# Edits to a minibinder against 8-oxo-dGTP diphosphatase

The target was 8-oxo-dGTP diphosphatase from Succinivibrionaceae.

Target sequence: MTNSLKTMDENVSSEGAGNTEHREPLKELEVTTGILYQNGRFFCGRRKPGMSMAGKWEFPGGKIEKGETAEQCVVRELNEELHVRAEILKKLGVIVHDYSDFRIILHVFVCRITDGKTPWSSEHSDADWRTPAELEKLAWDECDIRIFPPLKEWLRHHQAD

Starting binder sequence: MTLTSRLFDFLKNNFSPDEAVDFLTALLDAVEGLESNPAFALILNAAKRMAAHAAENGESTPEIDRKFEKLEKRVEKLLREVDAAQ

Structure prediction before any mutation:
């Protein structure tokens, strides 16, 4: 089982129907996304069939564990999922996205491989390096689509230098 | 184009899924002794992409699926061994 972001394990009831001045916050899931960059391409994969019938494209990542920083998490997830050692080039930011039952807090990083290995995944059916134009043609989840504006801005400045 | 994409396009354009998994198995047999992370990763990534392509096009059978699974498990084992040695 990969640590990539996917289905929620629990139903969270909205209790905001009451007549209160303050609504209770949604349950939160804090996760990372690691975007490997190499030679003008980004690494992504297509989710294999599973609990949440996806066929959706994703960047690697997973839940931040107790006692772990987001930076530690993303490097660990890239090693576990793609079998590479990586370092962070840039934190693009944090995306907060509300689903009806829960909130995703997504820490987004661009990374590079430091150990010379070719990434591979047992959990993805179509993992490869893709240009920005190729990425834009893929079917992304609504949270992940929000990665592209800051990713494209980072790439513009990175290539300009 | 990546090497994975080039290998996948070659397989897709020249072989049925059954022939493609046999080709990749023969390729693995030929390169297994090199203990090469890039070569094994290429074969694995192409195999998974070809298996998905076959399924999407209604070209999978249980036998073909078993052949891809067998190849993939074999390559993943070799990759873990090479990665652990480094």
């Amino acid at each position: 089982m990969t640590n990539s972001l996917k289905t929620m394990d629990e139903n969270v009831s909205s209790e905001g129907a009451g007549n209160t001045e303050h609504r209770e916050p949604l349950k939160e899931l804090e996760v990372t996304t690691g975007i490997l960059y190499q030679n003008g391409r980004f690494f992504c994969g297509r989710r294999k069939p599973g609990m949440s019938m996806a066929g959706k494209w994703e960047f690697p990542g997973g839940k931040i564990e107790k006692g772990e920083t987001a930076e530690q998490c993303v490097v660990r997830e890239l090693n576990e999922e793609l079998h590479v050692r990586a370092e962070i080039l840039k934190k693009l930011g944090v995306i907060v996205h509300d689903y009806s039952d829960f909130r995703i807090i997504l820490h987004v990083f661009v990374c590079r491989i430091t150990d010379g290995k070719t990434p591979w995944s047992s959990e993805h059916s179509d993992a490869d390096w893709r240009t920005p134009a190729e990425l834009e043609k893929l079917a992304w989840d609504e949270c992940d689509i929000r990665i592209f504006p800051p990713l494209k801005e980072w790439l513009r400045h990175h290539q300009a230098d | 184009m990546t090497l994975t994409s080039r290998l996948f396009d070659f397989l897709k354009n020249n072989f049925s899924p059954d022939e493609a998994v046999d080709f990749l198995t023969a390729l693995l047999d030929a390169v297994e002794g090199l203990e090469s992370n890039p070569a094994f990763a290429l074969i694995l990534n192409a195999a998974k992409r070809m298996a998905a392509h076959a399924a999407e096009n209604g070209e999978s059978t249980p036998e073909i699926d078993r052949k891809f699974e067998k190849l993939e498990k074999r390559v993943e084992k070799l990759l873990r061994e090479v990665d652990a040695a480094q």

All structures and binding effects were computed rather than measured, and these predictions may be mistaken.

## Step 1: P38E/K48M

Both edits lay in binder helix 3, where Pro38 grazed target Thr118. The binder's Lys48 hydrogen-bonded to the backbone of target Ser122 and rested against Ser122 and Ser125, close to the target's own Lys48.

The variant ranked higher and became the running best. Glu38 remained peripheral, while Met48 lay against target Lys48 and Ser122. Replacing a positive charge with a neutral chain of similar length probably relieved repulsion, although neither edit was tested alone.

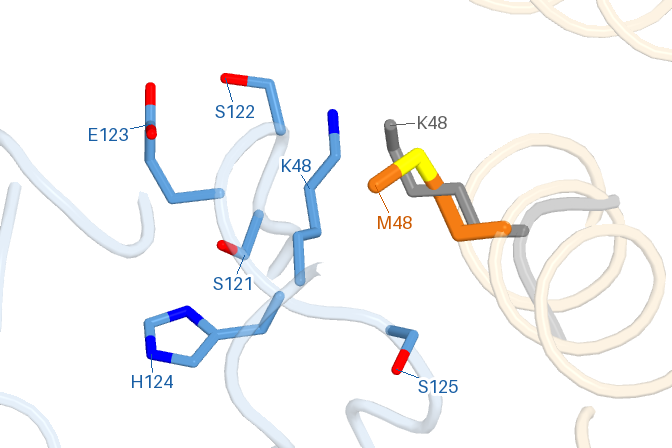
K48M near target Lys48, Ser122 and Ser125, with the old side chain gray, the new one orange and target residues blue. Only one of the repeated predictions is pictured each time, with dashes for its possible hydrogen bonds; the text follows the consensus of the predictions, so the two can differ.

## Step 2: R49K/E56W

Arg49, in binder helix 3, formed salt bridges with target Asp126 and Asp128, despite the nearby positive charge of target Arg130. Further along the helix, Glu56 paired with target Arg46.

These edits were predicted to diminish binding greatly, and the variant could not be placed reliably. Lysine kept the charge but may have failed to span both aspartates, while tryptophan could not replace a salt bridge.

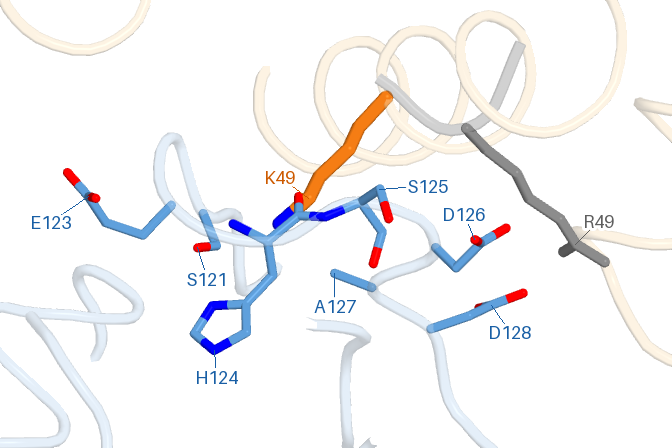
R49K overlaid on the earlier design's pose, beside target Ser125, Asp126 and Asp128.

## Step 3: E38Q/R49N

Neutral amides replaced binder Glu38, which skimmed target Thr118, and binder Arg49, the partner of target Asp126 and Asp128.

The design ranked far lower than the running best, with an uncertain binding geometry. Since position 38 made so little contact, losing the arginine's salt bridges seemed the likelier cause.

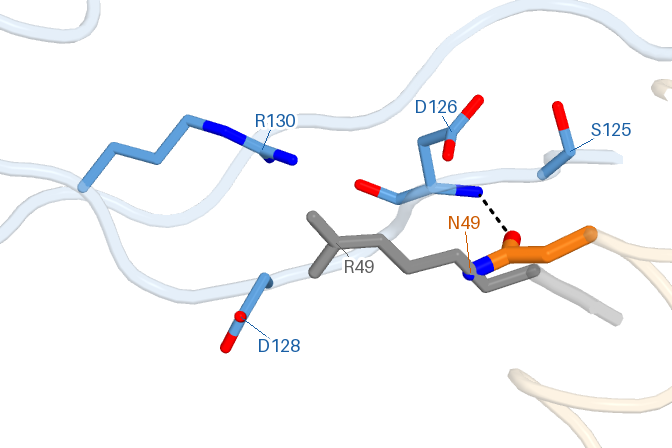
R49N with target Asp126, Asp128 and Arg130.

## Step 4: R49A/A52V

This step shortened the binder's aspartate-bridging Arg49 and enlarged Ala52, one turn along helix 3, which lightly touched target Ser125 and Asp126.

The modelled interaction became much weaker. Ala49 hardly reached target Asp126, Val52 made only glancing contacts, and binder Ser5 and Asn45 lost their respective contacts with target Asp128 and Trp120. A little added bulk apparently could not make up for the missing charge pairs.

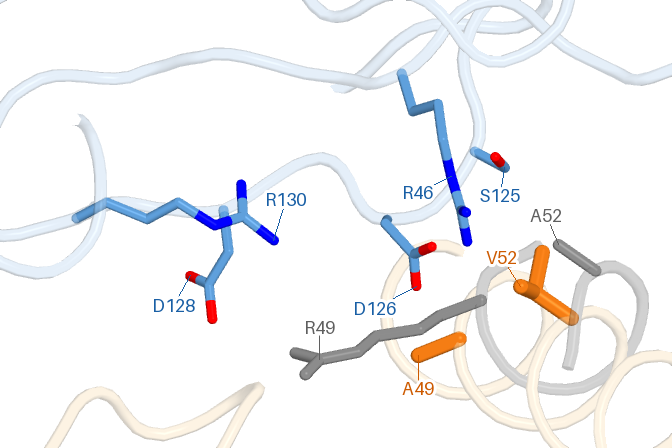
R49A/A52V with target Arg46, Asp126 and Asp128.

## Step 5: R49P/E56W

The edits replaced binder Arg49, paired with target Asp126 and Asp128, and binder Glu56, paired with target Arg46.

This combination ranked far below the running best and gave no dependable pose. Besides the loss of both charges, proline may have distorted helix 3, as it cannot donate a backbone hydrogen bond.

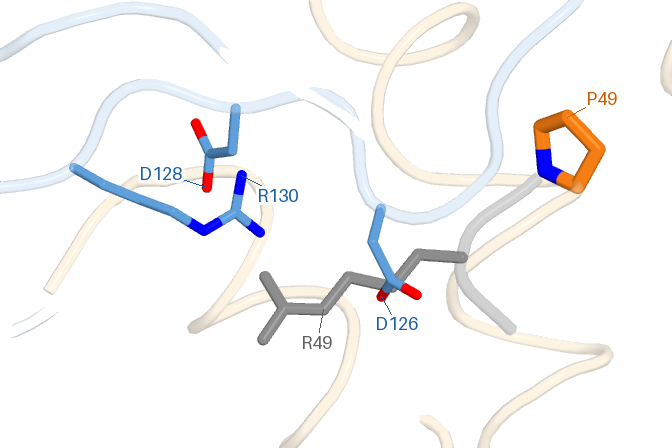
R49P superimposed on the earlier design's pose, near target Asp126, Asp128 and Arg130.

## Step 6: T4N/A41H

Thr4 in binder helix 1 leaned on target Asp128, and Ala41 in helix 3 sat against target Thr118 and Trp120.

The pair was predicted to diminish binding and was not kept. Both new residues retained those contacts, and Asn4 added a hydrogen bond to Asp128. Other contacts appeared along helix 3, but binder Thr2, Ser5 and Asn37 lost theirs with target Trp129, Asp128 and Lys117, respectively. Accommodating the larger histidine may have shifted the interface.

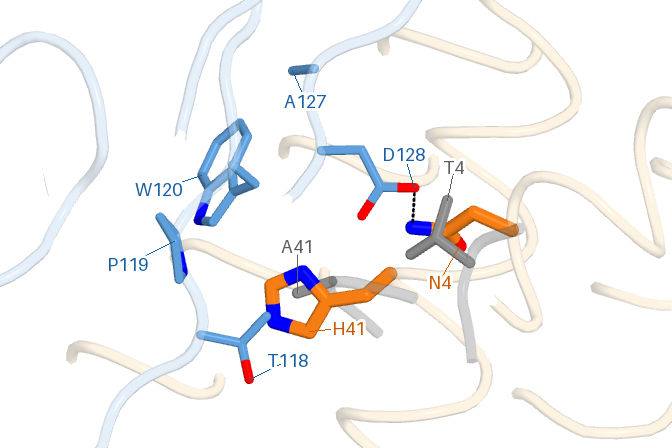
T4N/A41H with target Thr118, Trp120 and Asp128.

## Step 7: T2Y/A52H

Thr2, in the binder's N-terminal loop, hydrogen-bonded to target Asp128 and nestled against it and Trp129. Binder Ala52 brushed target Ser125 and Asp126.

A much weaker modelled interaction followed. Tyr2 met target Arg41 instead of the former partners, and binder Asn45 lost its packing with target Trp120. His52 hydrogen-bonded to target Arg46, but this gain seemingly could not offset the cost of fitting two rings where small residues had been.

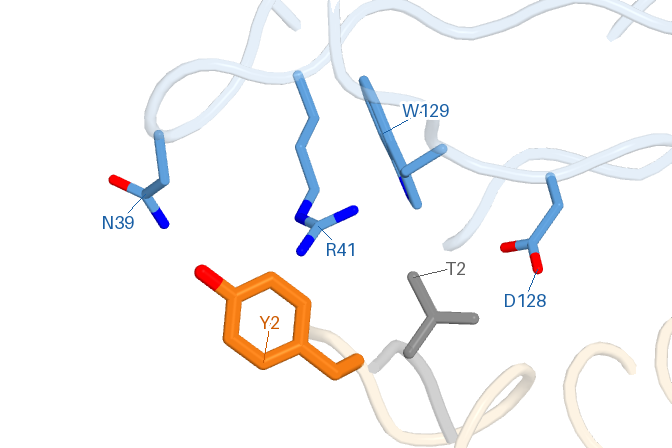
T2Y with target Arg41, Asp128 and Trp129.

## Step 8: N37H/E56L

In binder helix 3, Asn37 lay against target Lys117 and hydrogen-bonded to the Thr118 backbone, while Glu56 formed the salt bridge to target Arg46.

The variant ranked far lower, and its position on the target was unresolved. Leucine could not pair with arginine, and histidine may have suited the backbone hydrogen bond poorly.

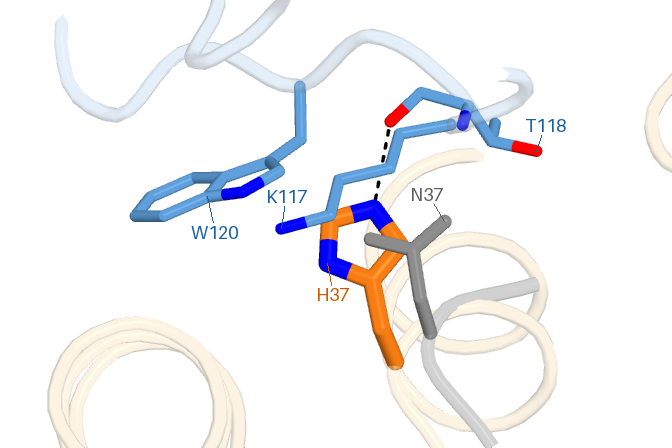
N37H with target Lys117, Thr118 and Trp120.

## Step 9: T4V/A52S

Binder Thr4, resting on target Asp128, exchanged its hydroxyl for a methyl group. Binder Ala52, at the fringe of target Ser125 and Asp126, gained a hydroxyl.

Together the edits were predicted to boost binding, and they joined P38E/K48M in the running best. Val4 kept the Asp128 contact and Ser52 hydrogen-bonded to target Arg46, though binder Thr2 lost its packing with target Trp129. A polar contact gained with little extra bulk was a plausible explanation, but valine may also have contributed.

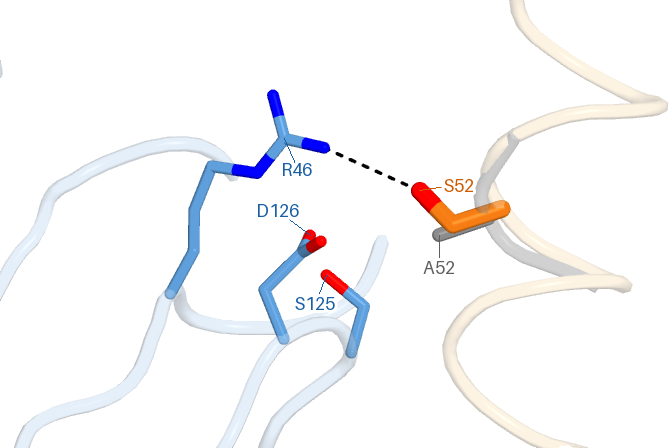
A52S with target Arg46, Ser125 and Asp126.

## Step 10: S52T/D83G

Binder Ser52 held the hydrogen bond to target Arg46, and Asp83 in binder helix 4 formed a salt bridge with target Lys117.

Relative to the new running best, the modelled interaction weakened sharply. Thr52 bonded to target Ser125 instead, and Gly83 scarcely reached Lys117. A new salt bridge between binder Glu72 and target Lys48 apparently did not compensate, and glycine may also have loosened the helix.

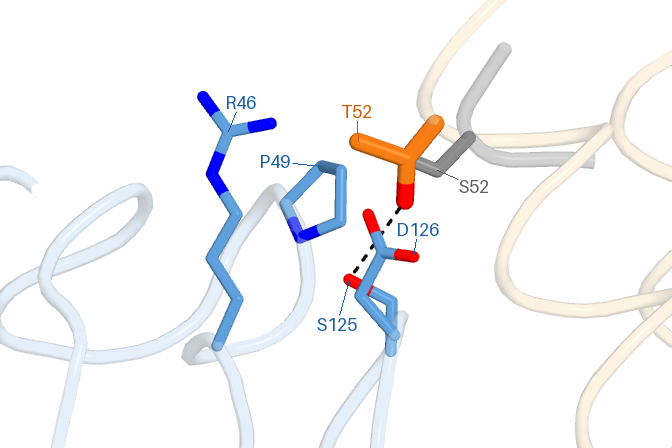
S52T with target Arg46, Pro49 and Ser125.

## Step 11: N37Y/L79G

Tyrosine replaced binder Asn37, which engaged target Lys117 and Thr118. Glycine replaced Leu79 in binder helix 4, which lay against target Trp120.

The design ranked much lower, leaving no trustworthy model of the complex. Removing leucine probably deprived the tryptophan of a hydrophobic partner, and tyrosine may have been too large for the asparagine's site.

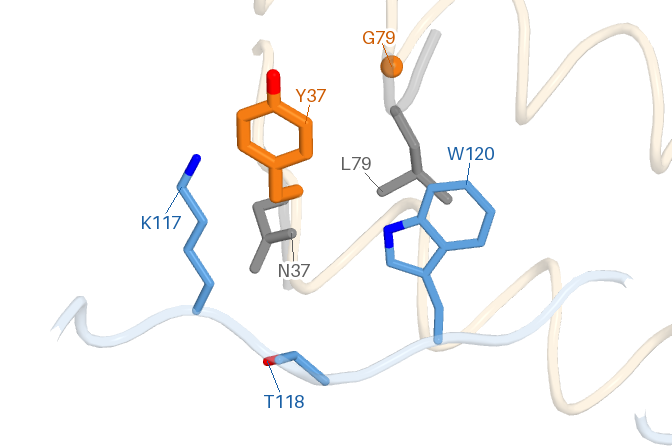
N37Y/L79G laid onto the earlier design's pose, with target Lys117, Thr118 and Trp120.

## Step 12: E76D/R80F

Glu76 and Arg80, both in binder helix 4, rested their long side chains against target Trp120.

These substitutions were predicted to diminish binding severely. With no reliable pose, contacts could not explain the result. Aspartate's shorter reach and lower helix propensity, or phenylalanine's rigid ring, might have spoiled the fit.

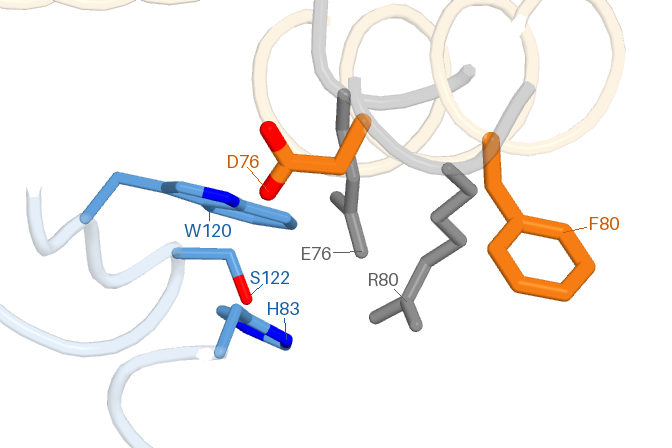
E76D/R80F overlaid on the earlier design's pose, with target His83, Trp120 and Ser122.

## Step 13: N37Q/L44I

Binder Asn37, which contacted target Lys117 and the Thr118 backbone, was lengthened by one methylene. Leu44, also in helix 3 and touching target Trp120, became its isomer isoleucine.

The modelled interaction grew stronger, and both edits entered the running best. Gln37 preserved the earlier contacts and added packing against Thr118, while Ile44 stayed on Trp120. Binder Asn45 gained a hydrogen bond to the backbone of target Ser121, and binder Glu76 gained one to target Ser122. The pair seemed to refine the fit while preserving its chemistry.

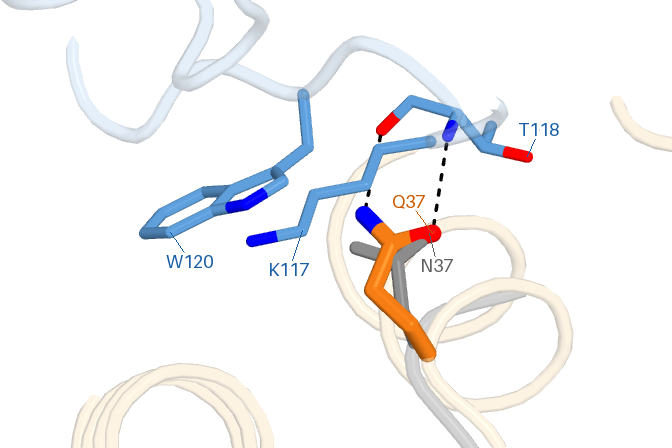
N37Q with target Lys117, Thr118 and Trp120.

## Step 14: Q37S/L79K

This step shortened binder Gln37, which reached target Lys117 and Thr118, and put a charge in place of binder Leu79, beside target Trp120.

The result ranked far lower and had no well-defined placement. Serine was perhaps too short to reach the target backbone, and lysine may have been costly to bury beside the indole ring.

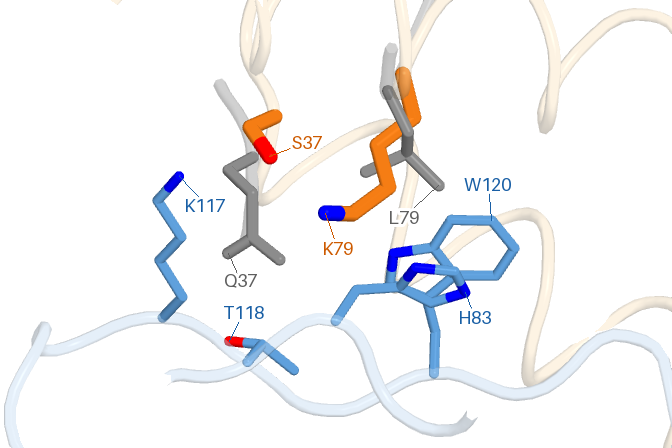
Q37S/L79K with target Lys117, Thr118 and Trp120.

## Step 15: V4S/M48Q

Polar residues replaced binder Val4, which touched target Asp128, and binder Met48, which touched target Ser122.

The modelled interaction was far weaker, although Ser4 hydrogen-bonded to Asp128 and Gln48 to the backbone of target Ser121 and His124. Binder Asn45 lost its contacts with target Trp120 and Ser121, and binder Glu56 came near the like-charged target Asp126. The new hydrogen bonds may have displaced existing contacts without repaying the cost of shedding water.

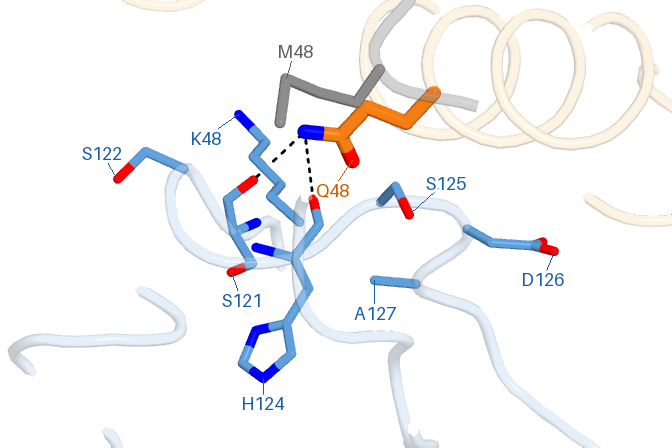
M48Q with target Ser121, Ser122, His124 and Ser125.

## Step 16: A41F/R49Y

Aromatic residues replaced binder Ala41, tucked against target Thr118 and Trp120, and binder Arg49, bridging target Asp126 and Asp128.

The variant ranked far lower, and its docking was uncertain. Tyrosine could not supply the salt bridges, and phenylalanine probably crowded the alanine's site.

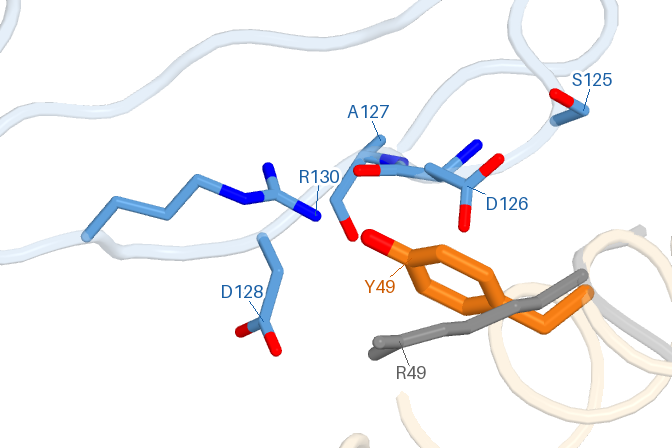
R49Y superimposed on the earlier design's pose, with target Asp126, Asp128 and Arg130.

## The design carrying T4V/N37Q/P38E/L44I/K48M/A52S

The design from step 13 was the overall best. It ranked far higher than the start, and its interface was predicted with confidence.

Final binder sequence: MTLVSRLFDFLKNNFSPDEAVDFLTALLDAVEGLESQEAFALIINAAMRMASHAAENGESTPEIDRKFEKLEKRVEKLLREVDAAQ

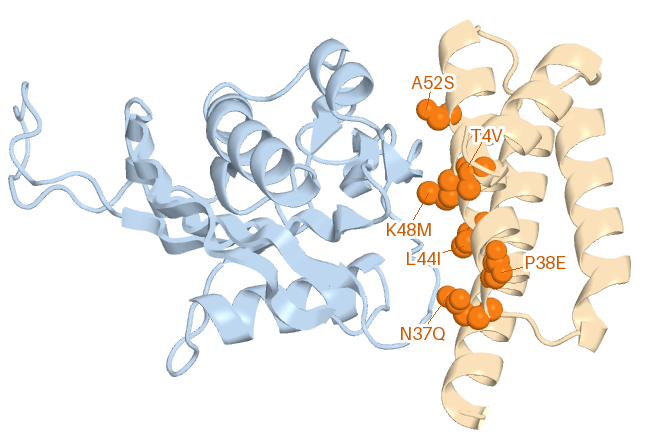
The whole final complex, with the target pale blue, the binder pale orange and side chains differing from the start as orange spheres.

## What the predictions favored

The predictions favored a binder that followed the target from Lys117 to Trp129, although edits always came in pairs, so individual preferences remained inferences. Target Trp120 was best served by a small Ala41, aliphatic Ile44 and Leu79, and contacts from Asn45 and Glu76. The binder's amides at 37 and 45 hydrogen-bonded to the neighboring target backbone.

Complementary charges were also favored: binder Arg49 with target Asp126 and Asp128, binder Glu56 with target Arg46, and binder Asp83 with target Lys117. The binder's compact Thr2, Val4 and Ser5 suited the area around Asp128, and nonpolar methionine suited position 48. Small serine was retained at 52, although its hydrogen bond to Arg46 was not evident in the final model.

The changes to avoid were those found in lower-ranking pairs: replacing binder Arg49, Glu56, Leu79 or Asp83, introducing aromatic rings at the interface, putting glycine or proline into the helices, and trading nonpolar packing for extra hydrogen bonds.